Fitting a helical minibinder to a partly nonpolar, partly charged protein surface

A binder for this site had to cover nonpolar side chains while also accommodating the acidic, basic and polar groups around them. The target was the Maintenance of Photosystem II under High light 2 C-terminal domain-containing protein of Marchantia polymorpha, possibly a single domain of it, and the site ran across helices and onto the chain's tail. All structures and binding outcomes here were computed, and none was measured.

Target sequence: MPRFCLRLVSAAESIQKAVYELSKAGQALDSSDFSTASAVLGCNAWIVDVKAALSTVSKSAEEQNEADSFGTALASLQTAVSAKDTEGSKSAFVASASTLEKWSSLTGFSEQIKGL

Starting binder, 71 residues: VAEELLEELEELLEEVDEADDEDELEALMAKASTIFKALIKSGADPERRFKYWRLYQQIQEKIMEKMRRQQ

This is the structural model for those sequences.
């Protein structure tokens, strides 16, 4: 792949992976399976990758603010899951999903990303 | 109104099981997105918004899996 095209594919792939991993965490929360939810959120490779992708792609202040909000919501989700806080975990999940969806709409990635 | 939208979204999950072609699956994906976005605007509490997000994600994942198998 051309170097320039590879960067676009890598960002979209990282974002799509994050949507998939969040869905796995959400499924675990549906069944109060904090062990599985902690495993998803404790293996940080996809988290590092999606944060890097959002940082790289964000250009406007609004896009950057939404990317920061996603990072904060995701950190809150990690904390709530570690504490086995059901209500807090579900709230942070919604914030994580909603901020990622809004970011995708702002940047135009919503056409490439499924599950948002 | 929110109850009706939720029923429609739940019904879509079943319709996805029966859908076999790409055009039908794409139409179902678009319909699910429309219903979900209306449902989220209803101002529901965090627990209900979590349920709506989960149901929506299940529908989308099933559609994507079926489309992948057809390629």
């Amino acid at each position: 792949m051309p170097r320039f095209c590879l960067r676009l594919v890598s960002a979209a792939e990282s974002i799509q992976k994050a949507v998939y991993e969040l869905s796995k965490a959400g499924q675990a929360l549906d069944s109060s399976d904090f062990s599985t939810a902690s495993a998803v959120l404790g293996c940080n490779a996809w988290i590092v990758d999606v944060k890097a992708a959002l940082s790289t792609v964000s250009k406007s202040a609004e896009e950057q603010n939404e990317a920061d909000s996603f990072g904060t919501a995701l950190a809150s989700l990690q904390t709530a899951v570690s504490a086995k806080d059901t209500e807090g975990s579900k709230s942070a999940f919604v914030a994580s999903a909603s901020t990622l969806e809004k970011w995708s709409s702002l940047t135009g990635f919503s056409e490439q990303i499924k599950g948002l | 109104v929110a109850e009706e939208l939720l029923e429609e979204l739940e019904e879509l999950l079943e319709e996805v099981d029966e859908a076999d072609d790409e055009d039908e699956l794409e139409a179902l994906m678009a319909k699910a997105s429309t219903i979900f976005k209306a449902l989220i605007k209803s101002g529901a509490d965090p627990e209900r918004r979590f349920k709506y997000w989960r149901l929506y994600q299940q529908i989308q994942e099933k559609i994507m899996e079926k489309m992948r198998r057809q390629q």

The binder initially met the target mainly through its helix 3. Mutations were all in the binder, and each round was compared with the baseline, the best design up to that point.

Round 1 tried K37Y in helix 2 and gave a large predicted loss. The lysine had only grazed target E101, and with tyrosine the binder could not be placed reliably. Removing a positive charge near that acid may have mattered, though so faint a contact hardly explained the size of the effect.

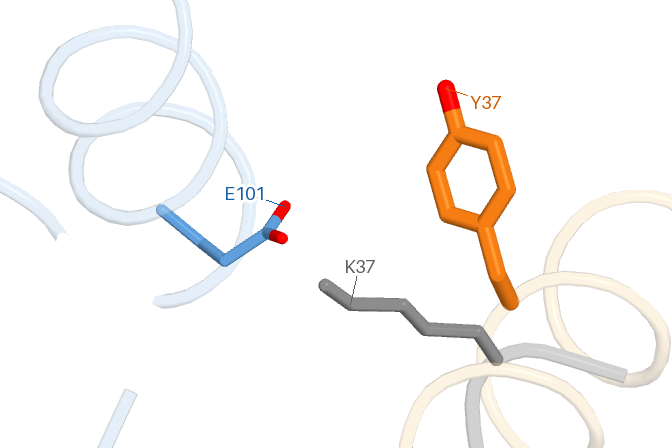
K37Y is shown near target E101, with the old side chain gray, the new one orange and target residues blue. Here and below, any dashes link polar atoms that lie close in one sampled model; some don't hold up in repeat predictions, and the text doesn't count them.

In round 2, E61R in helix 3 left predicted binding about the same. Glutamate had hydrogen-bonded to target S23; arginine did so too, added a bond to target Q27 and lay against Y20. The binder shifted, gaining contacts with target Q16, V19 and S98 but giving up others at K90, L116 and the S23 backbone. These changes may have cancelled, and the baseline stood.

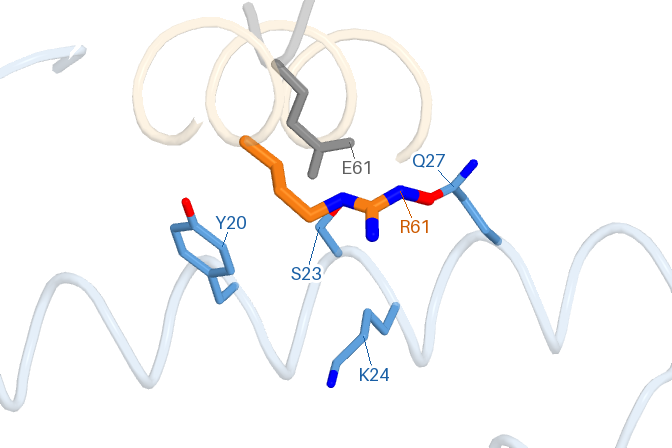
E61R is shown with target Y20, S23, K24 and Q27.

R54E, in helix 3, came out far behind in the prediction for round 3. Arginine had formed a salt bridge with target D30, hydrogen-bonded to S23 and rested against G26, Q27 and F93. The glutamate variant had no dependable placement, plausibly because it set one negative charge against another at D30.

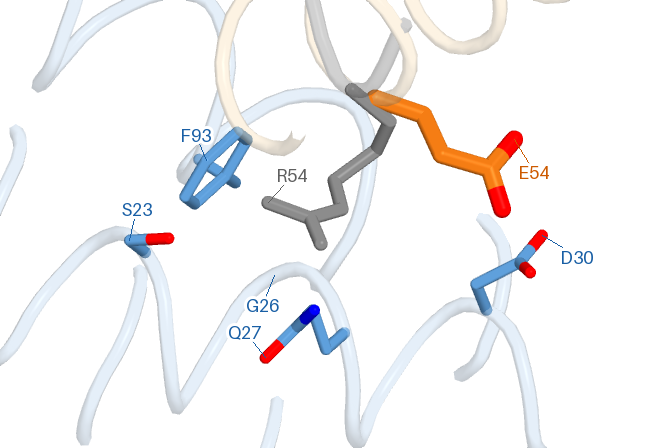
R54E is shown with target S23, G26, Q27, D30 and F93.

Round 4 introduced S33K in helix 2, which was predicted to improve binding. Serine had made no lasting contact, whereas the longer lysine just reached target S110 and L116. A positive charge could suit the end of the target chain at L116, but these light contacts did not establish the cause. S33K entered the baseline.

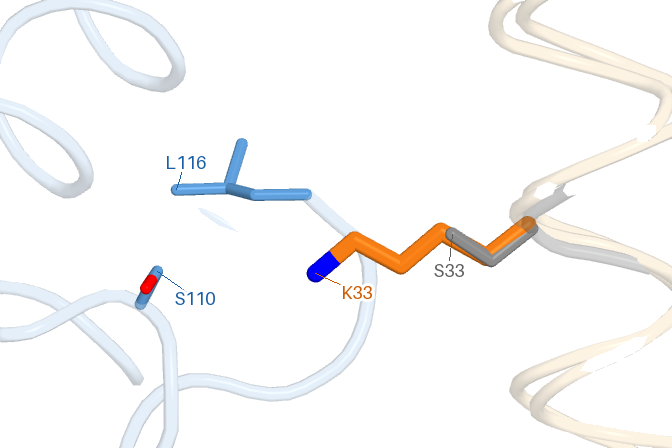
S33K is shown with target S110 and L116.

The predicted effect of Y56E, in helix 3, was negative in round 5. Tyrosine had both lain against target L116 and hydrogen-bonded to its backbone. Glutamate did neither, and a new bond from binder Q60 to the target G115 backbone apparently did not compensate. The tail seemed to suit a ring with a hydrogen-bond donor better than an acid.

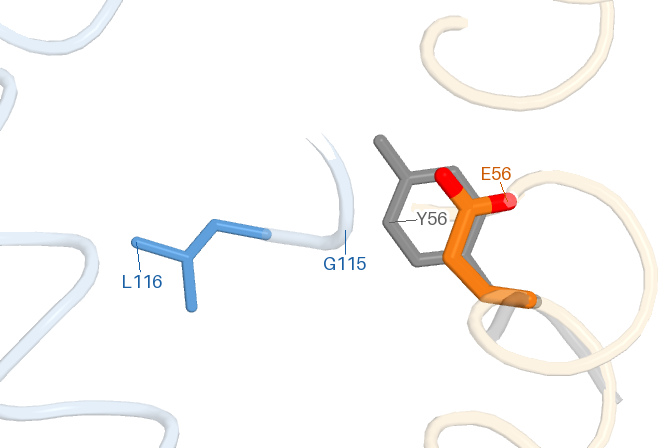
Y56E is shown with target G115 and L116.

Round 6 tested R54N, and the result was a predicted loss. Asparagine touched target G26 and bonded to its backbone, but lacked arginine's links to S23, Q27 and D30. Elsewhere, binder K37 lost the salt bridge it made with target E101 in this baseline, and binder W53 traded target L116 for S98. The cost may therefore have extended beyond position 54.

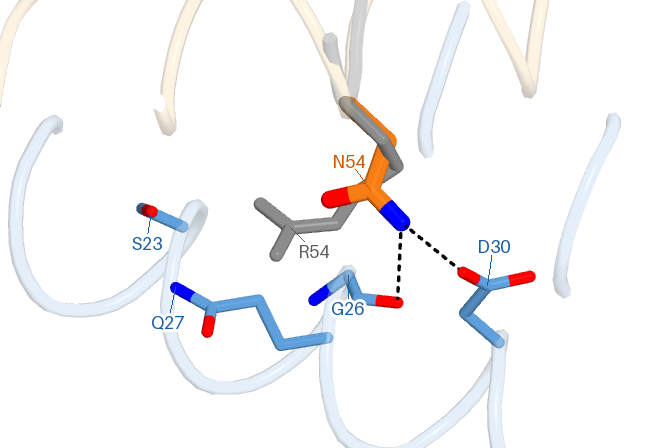
R54N is shown with target S23, G26, Q27 and D30.

Round 7 combined K37R+R49H+R54Y across helices 2 and 3 and was expected to hurt badly. The original residues had engaged target E101, V94 and the patch around D30, respectively. No trustworthy arrangement of the complex emerged, so there were no new contacts to inspect, and the loss could not be assigned to one mutation.

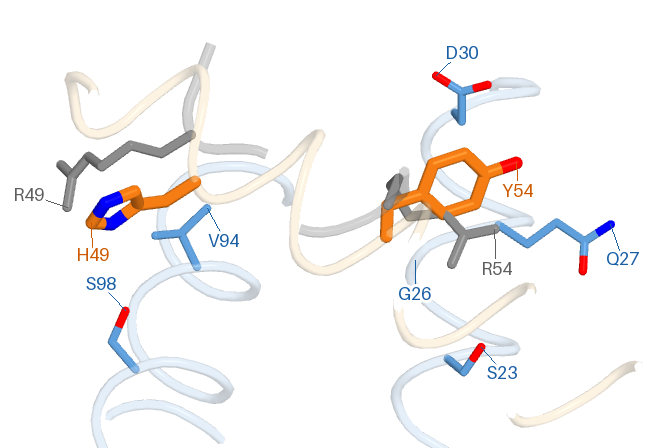
R54Y and R49H are shown with target S23, G26, Q27, D30, V94 and S98.

K33D+E47A+R49D, again spanning both helices, was predicted to impair binding severely in round 8. Binder D33 found a salt bridge with target K114, but A47 gave up glutamate's bridge to K90, and D49 only brushed the V94 that arginine had leaned on. The binder moved, and its K37 parted from target E101. Making the binder more negative may have been unfavorable, although no mutation was isolated.

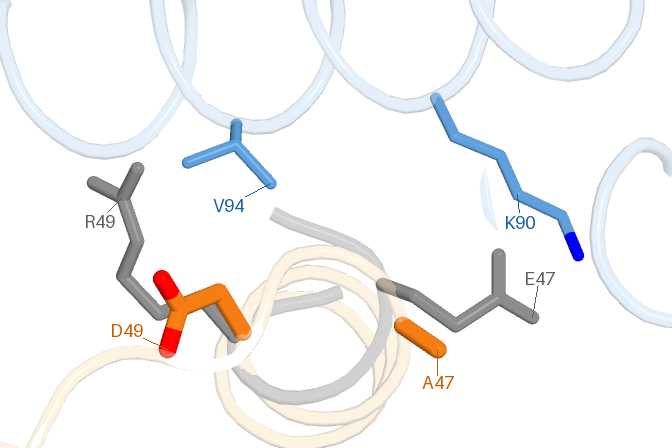
E47A and R49D are shown with target K90 and V94.

Round 9 brought K37H+F50I+Y56M and a large predicted loss. This replaced the binder's partner for target E101, its tyrosine at L116, and a helix 3 phenylalanine nestled among target G26, L29, D30, K90 and F93. The model could not settle on a complex, and any of the three changes could have contributed.

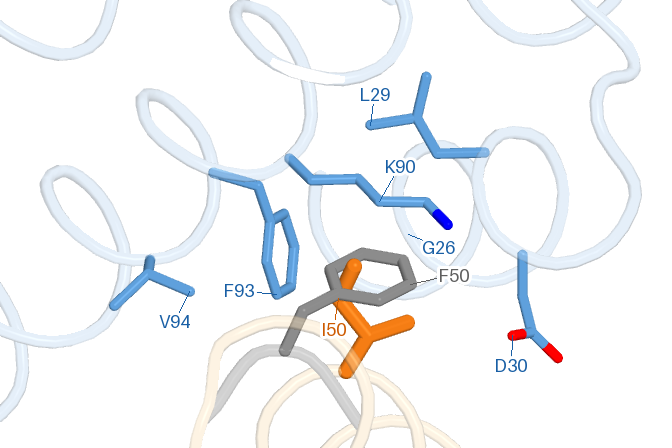
F50I is shown with target G26, L29, D30, K90, F93 and V94.

In round 10, R49V in helix 3 came out behind in the prediction. Valine touched target V94 just as arginine had, so the contacts did not explain the result. Pairing one nonpolar side chain with another was not enough to give an advantage.

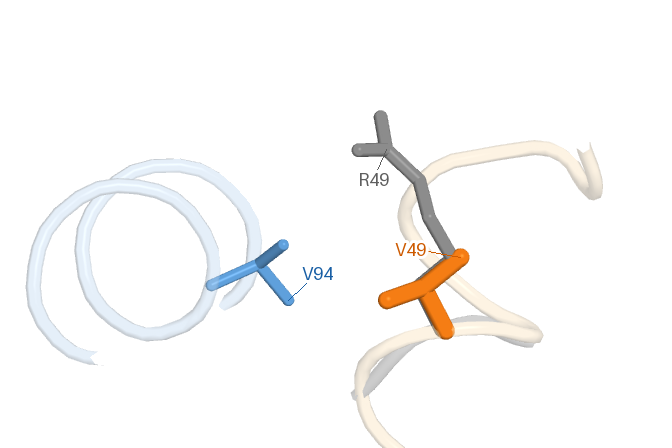
R49V is shown with target V94.

I40K, in helix 2, produced a predicted gain in round 11. Isoleucine had made no persistent contact, while lysine formed a salt bridge with target E101, taking over from binder K37. Binder W53 also reached target S98, and binder Q57 reached V19 and G115, although contacts with V94 and the S23 backbone were lost. Position 40 may have offered a better approach to the acid. The baseline now carried S33K+I40K.

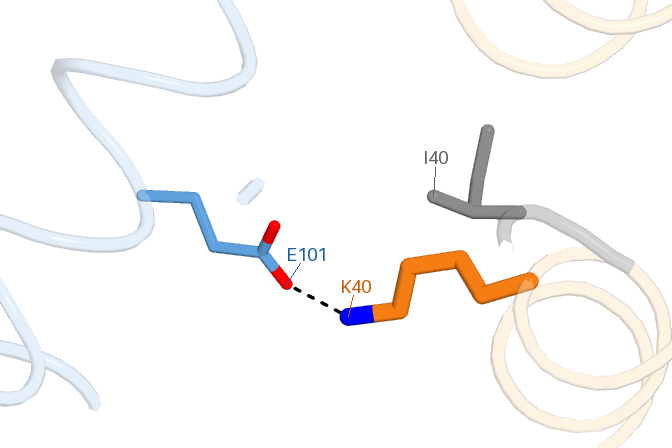
I40K is shown with target E101.

For K37N+Q58N+E61M in round 12, the predicted effect was positive. Binder position 37 was out of contact before and after, and N58 in helix 3 preserved glutamine's hydrogen bond to target Q27. M61 exchanged glutamate's bonds to target S23 and Q27 for contacts with V19 and K114, while staying against Y20. Methionine's flexible, nonpolar chain could suit that surface, but its contribution was not tested alone. K37 was presumably dispensable now that K40 served target E101. All three mutations were carried forward.

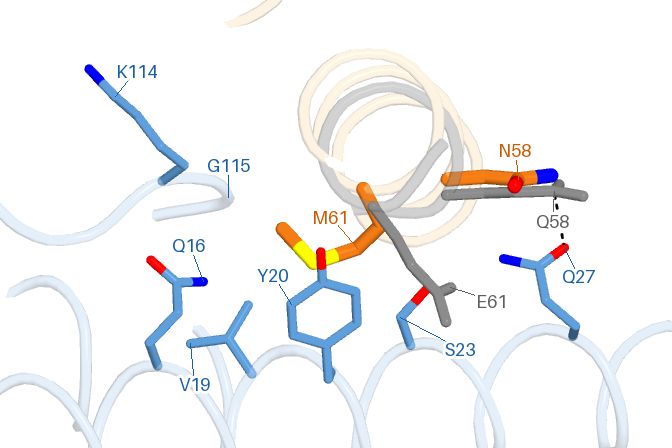
E61M and Q58N are shown with target Q16, V19, Y20, S23, Q27, K114 and G115.

Round 13 tried Q57M in helix 3, with essentially no predicted change. Glutamine had touched target S23, and methionine extended to V19, L22 and F93 as well. The broader nonpolar contact did not translate into a better prediction, so Q57 stayed.

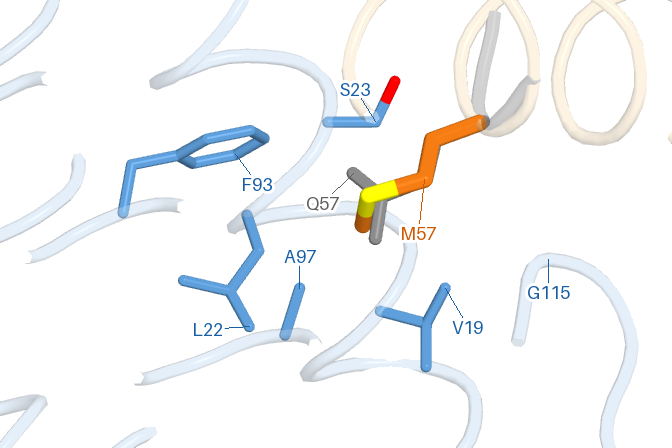
Q57M is shown with target V19, L22, S23, F93, A97 and G115.

R54S came out about level in the prediction for round 14. Serine only skimmed target G26, Q27, D30 and F93, and arginine's salt bridge disappeared, but binder K51 picked up D30. That replacement may explain why serine was tolerated where glutamate and asparagine had not been, though those were tested on earlier baselines. R54 was retained.

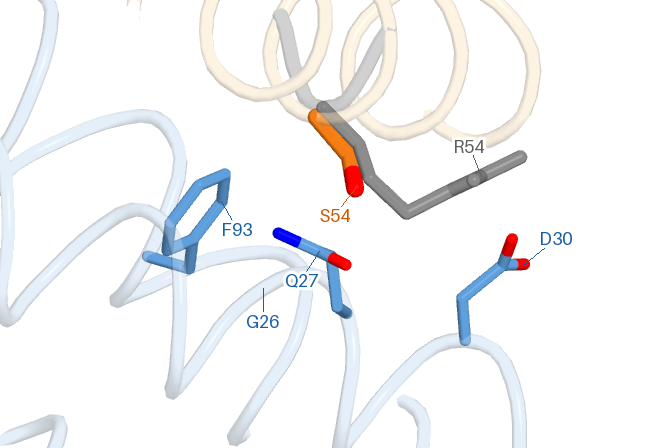
R54S is shown with target G26, Q27, D30 and F93.

In round 15, F36K in helix 2 was expected neither to help nor to hurt appreciably. Phenylalanine had lightly touched target E101 and L116, and lysine formed a salt bridge with E101. Meanwhile binder K33 lost a hydrogen bond to the target L116 backbone, and binder W53 left S98. With K40 already present, another partner for the acid perhaps added little, and the mutation was not kept.

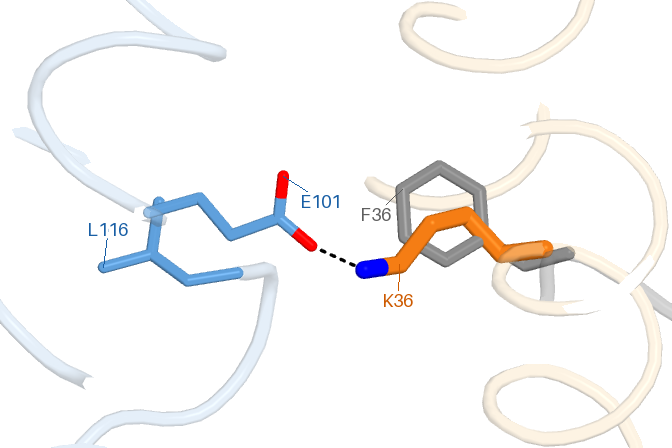
F36K is shown with target E101 and L116.

Round 16 tested F50L alone, and the predicted loss was large. Phenylalanine had contacted target G26, L29, D30, K90, F93 and V94, whereas the leucine variant could not be positioned with confidence. Glycine's lack of a side chain leaves room on a helix surface, which a broad ring probably filled better than a branched chain.

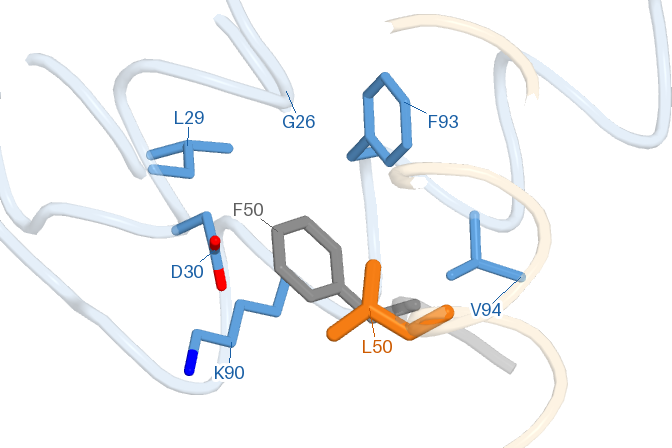
F50L is shown with target G26, L29, D30, K90, F93 and V94.

F50H, in round 17, was predicted to impair binding sharply. Histidine held on to target K90 and F93 but lost G26, L29, D30 and V94. Taken with leucine, this suggested that neither hydrophobicity nor a ring sufficed alone, and that the site favored phenylalanine's combination of size, flatness and nonpolar character.

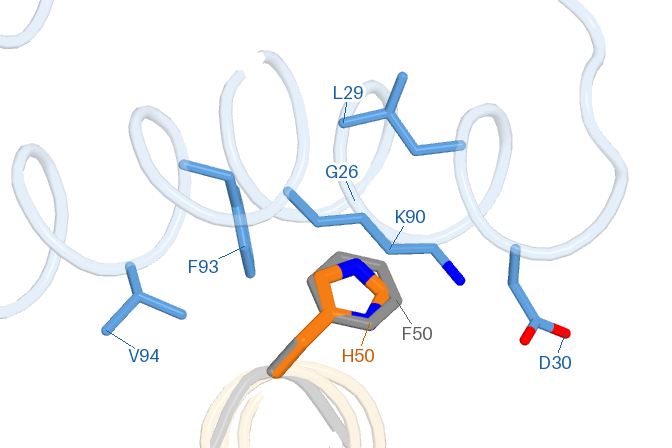
F50H is shown with target G26, L29, D30, K90, F93 and V94.

With K40L in round 18, the design fell far behind in the prediction. Leucine made no lasting contact in place of lysine's bridge to target E101, and the binder also lost contacts from F50 to G26, W53 to S98 and N58 to Q27. The similarly nonpolar isoleucine had occupied this position earlier, but with K37 available. Having neither lysine probably left the target's acid without a partner.

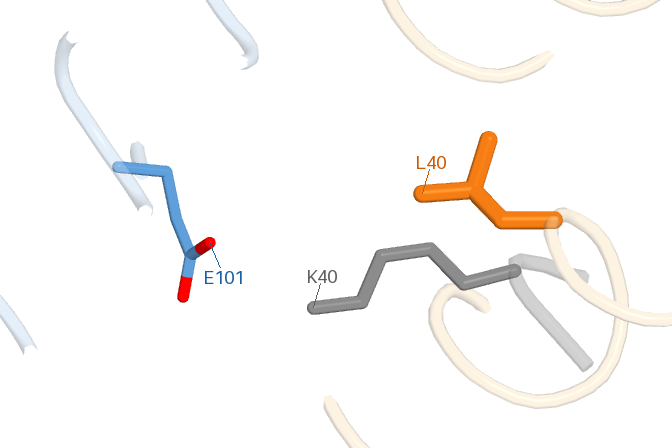
K40L is shown with target E101.

Round 19 made W53N+M61L+E65W in helix 3 and gave a large predicted loss. Tryptophan at 53 had spanned target V94, A97, S98, E101 and L116, of which asparagine kept only A97. Binder L61 retained target V19 and Y20 but not K114, and W65 made no stable contact where glutamate had grazed Y20. The bridge from binder K40 to target E101 also broke. Losing the broad ring at 53 was a plausible cause, though it was not isolated.

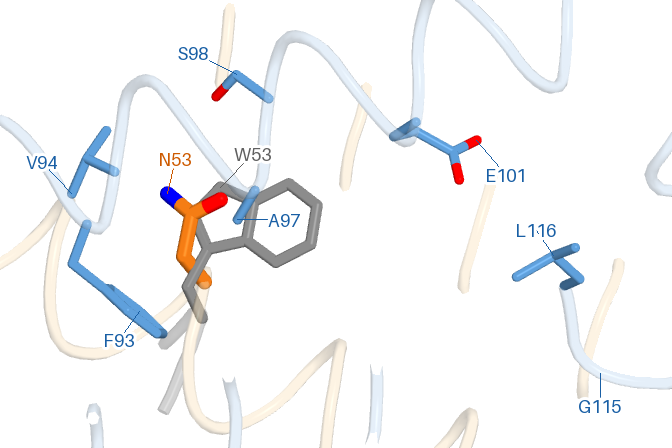
W53N is shown with target F93, V94, A97, S98, E101, G115 and L116.

The best design overall was the baseline from round 12, carrying S33K+K37N+I40K+Q58N+E61M. It came out far ahead of the start in the prediction, with a confidently modelled interface.

Final binder sequence: VAEELLEELEELLEEVDEADDEDELEALMAKAKTIFNALKKSGADPERRFKYWRLYQNIQMKIMEKMRRQQ

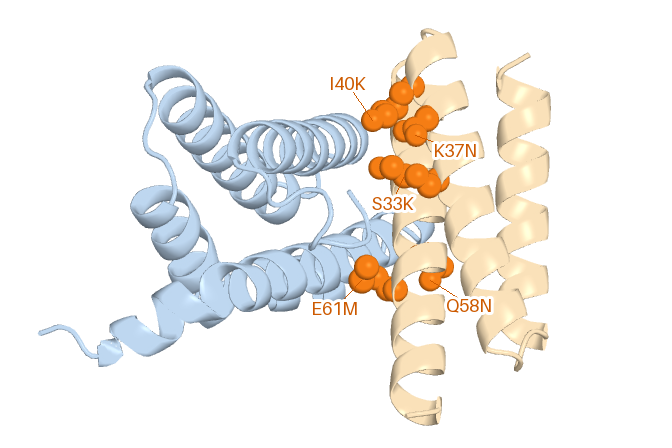
The whole final complex is shown with the target pale blue, the binder pale orange and the side chains that differ from the start as orange spheres.

For this target, the predictions favored a helix presenting large aromatic side chains. Binder F50, between target G26, L29, F93 and V94, tolerated neither leucine nor histidine. Binder Y56 offered both a ring and a hydrogen bond at target L116, and W53 covered the stretch from V94 to E101, although its importance rested on contacts and a combined mutation.

Around those rings, the predictions favored lysine at binder position 40 for target E101, lysine at 33 near the target's tail, and arginine over valine at 49. Target D30 appeared to want a positive partner, whether binder R54 or K51. Methionine at 61 and asparagine at 58 fitted the surface from target V19 to Q27, with support only as part of a group. The predictions argued against acids at 54 or 56, a smaller side chain at 50, and leaving target E101 unpaired, while a second lysine at that acid or more nonpolar contact from position 57 brought no expected benefit.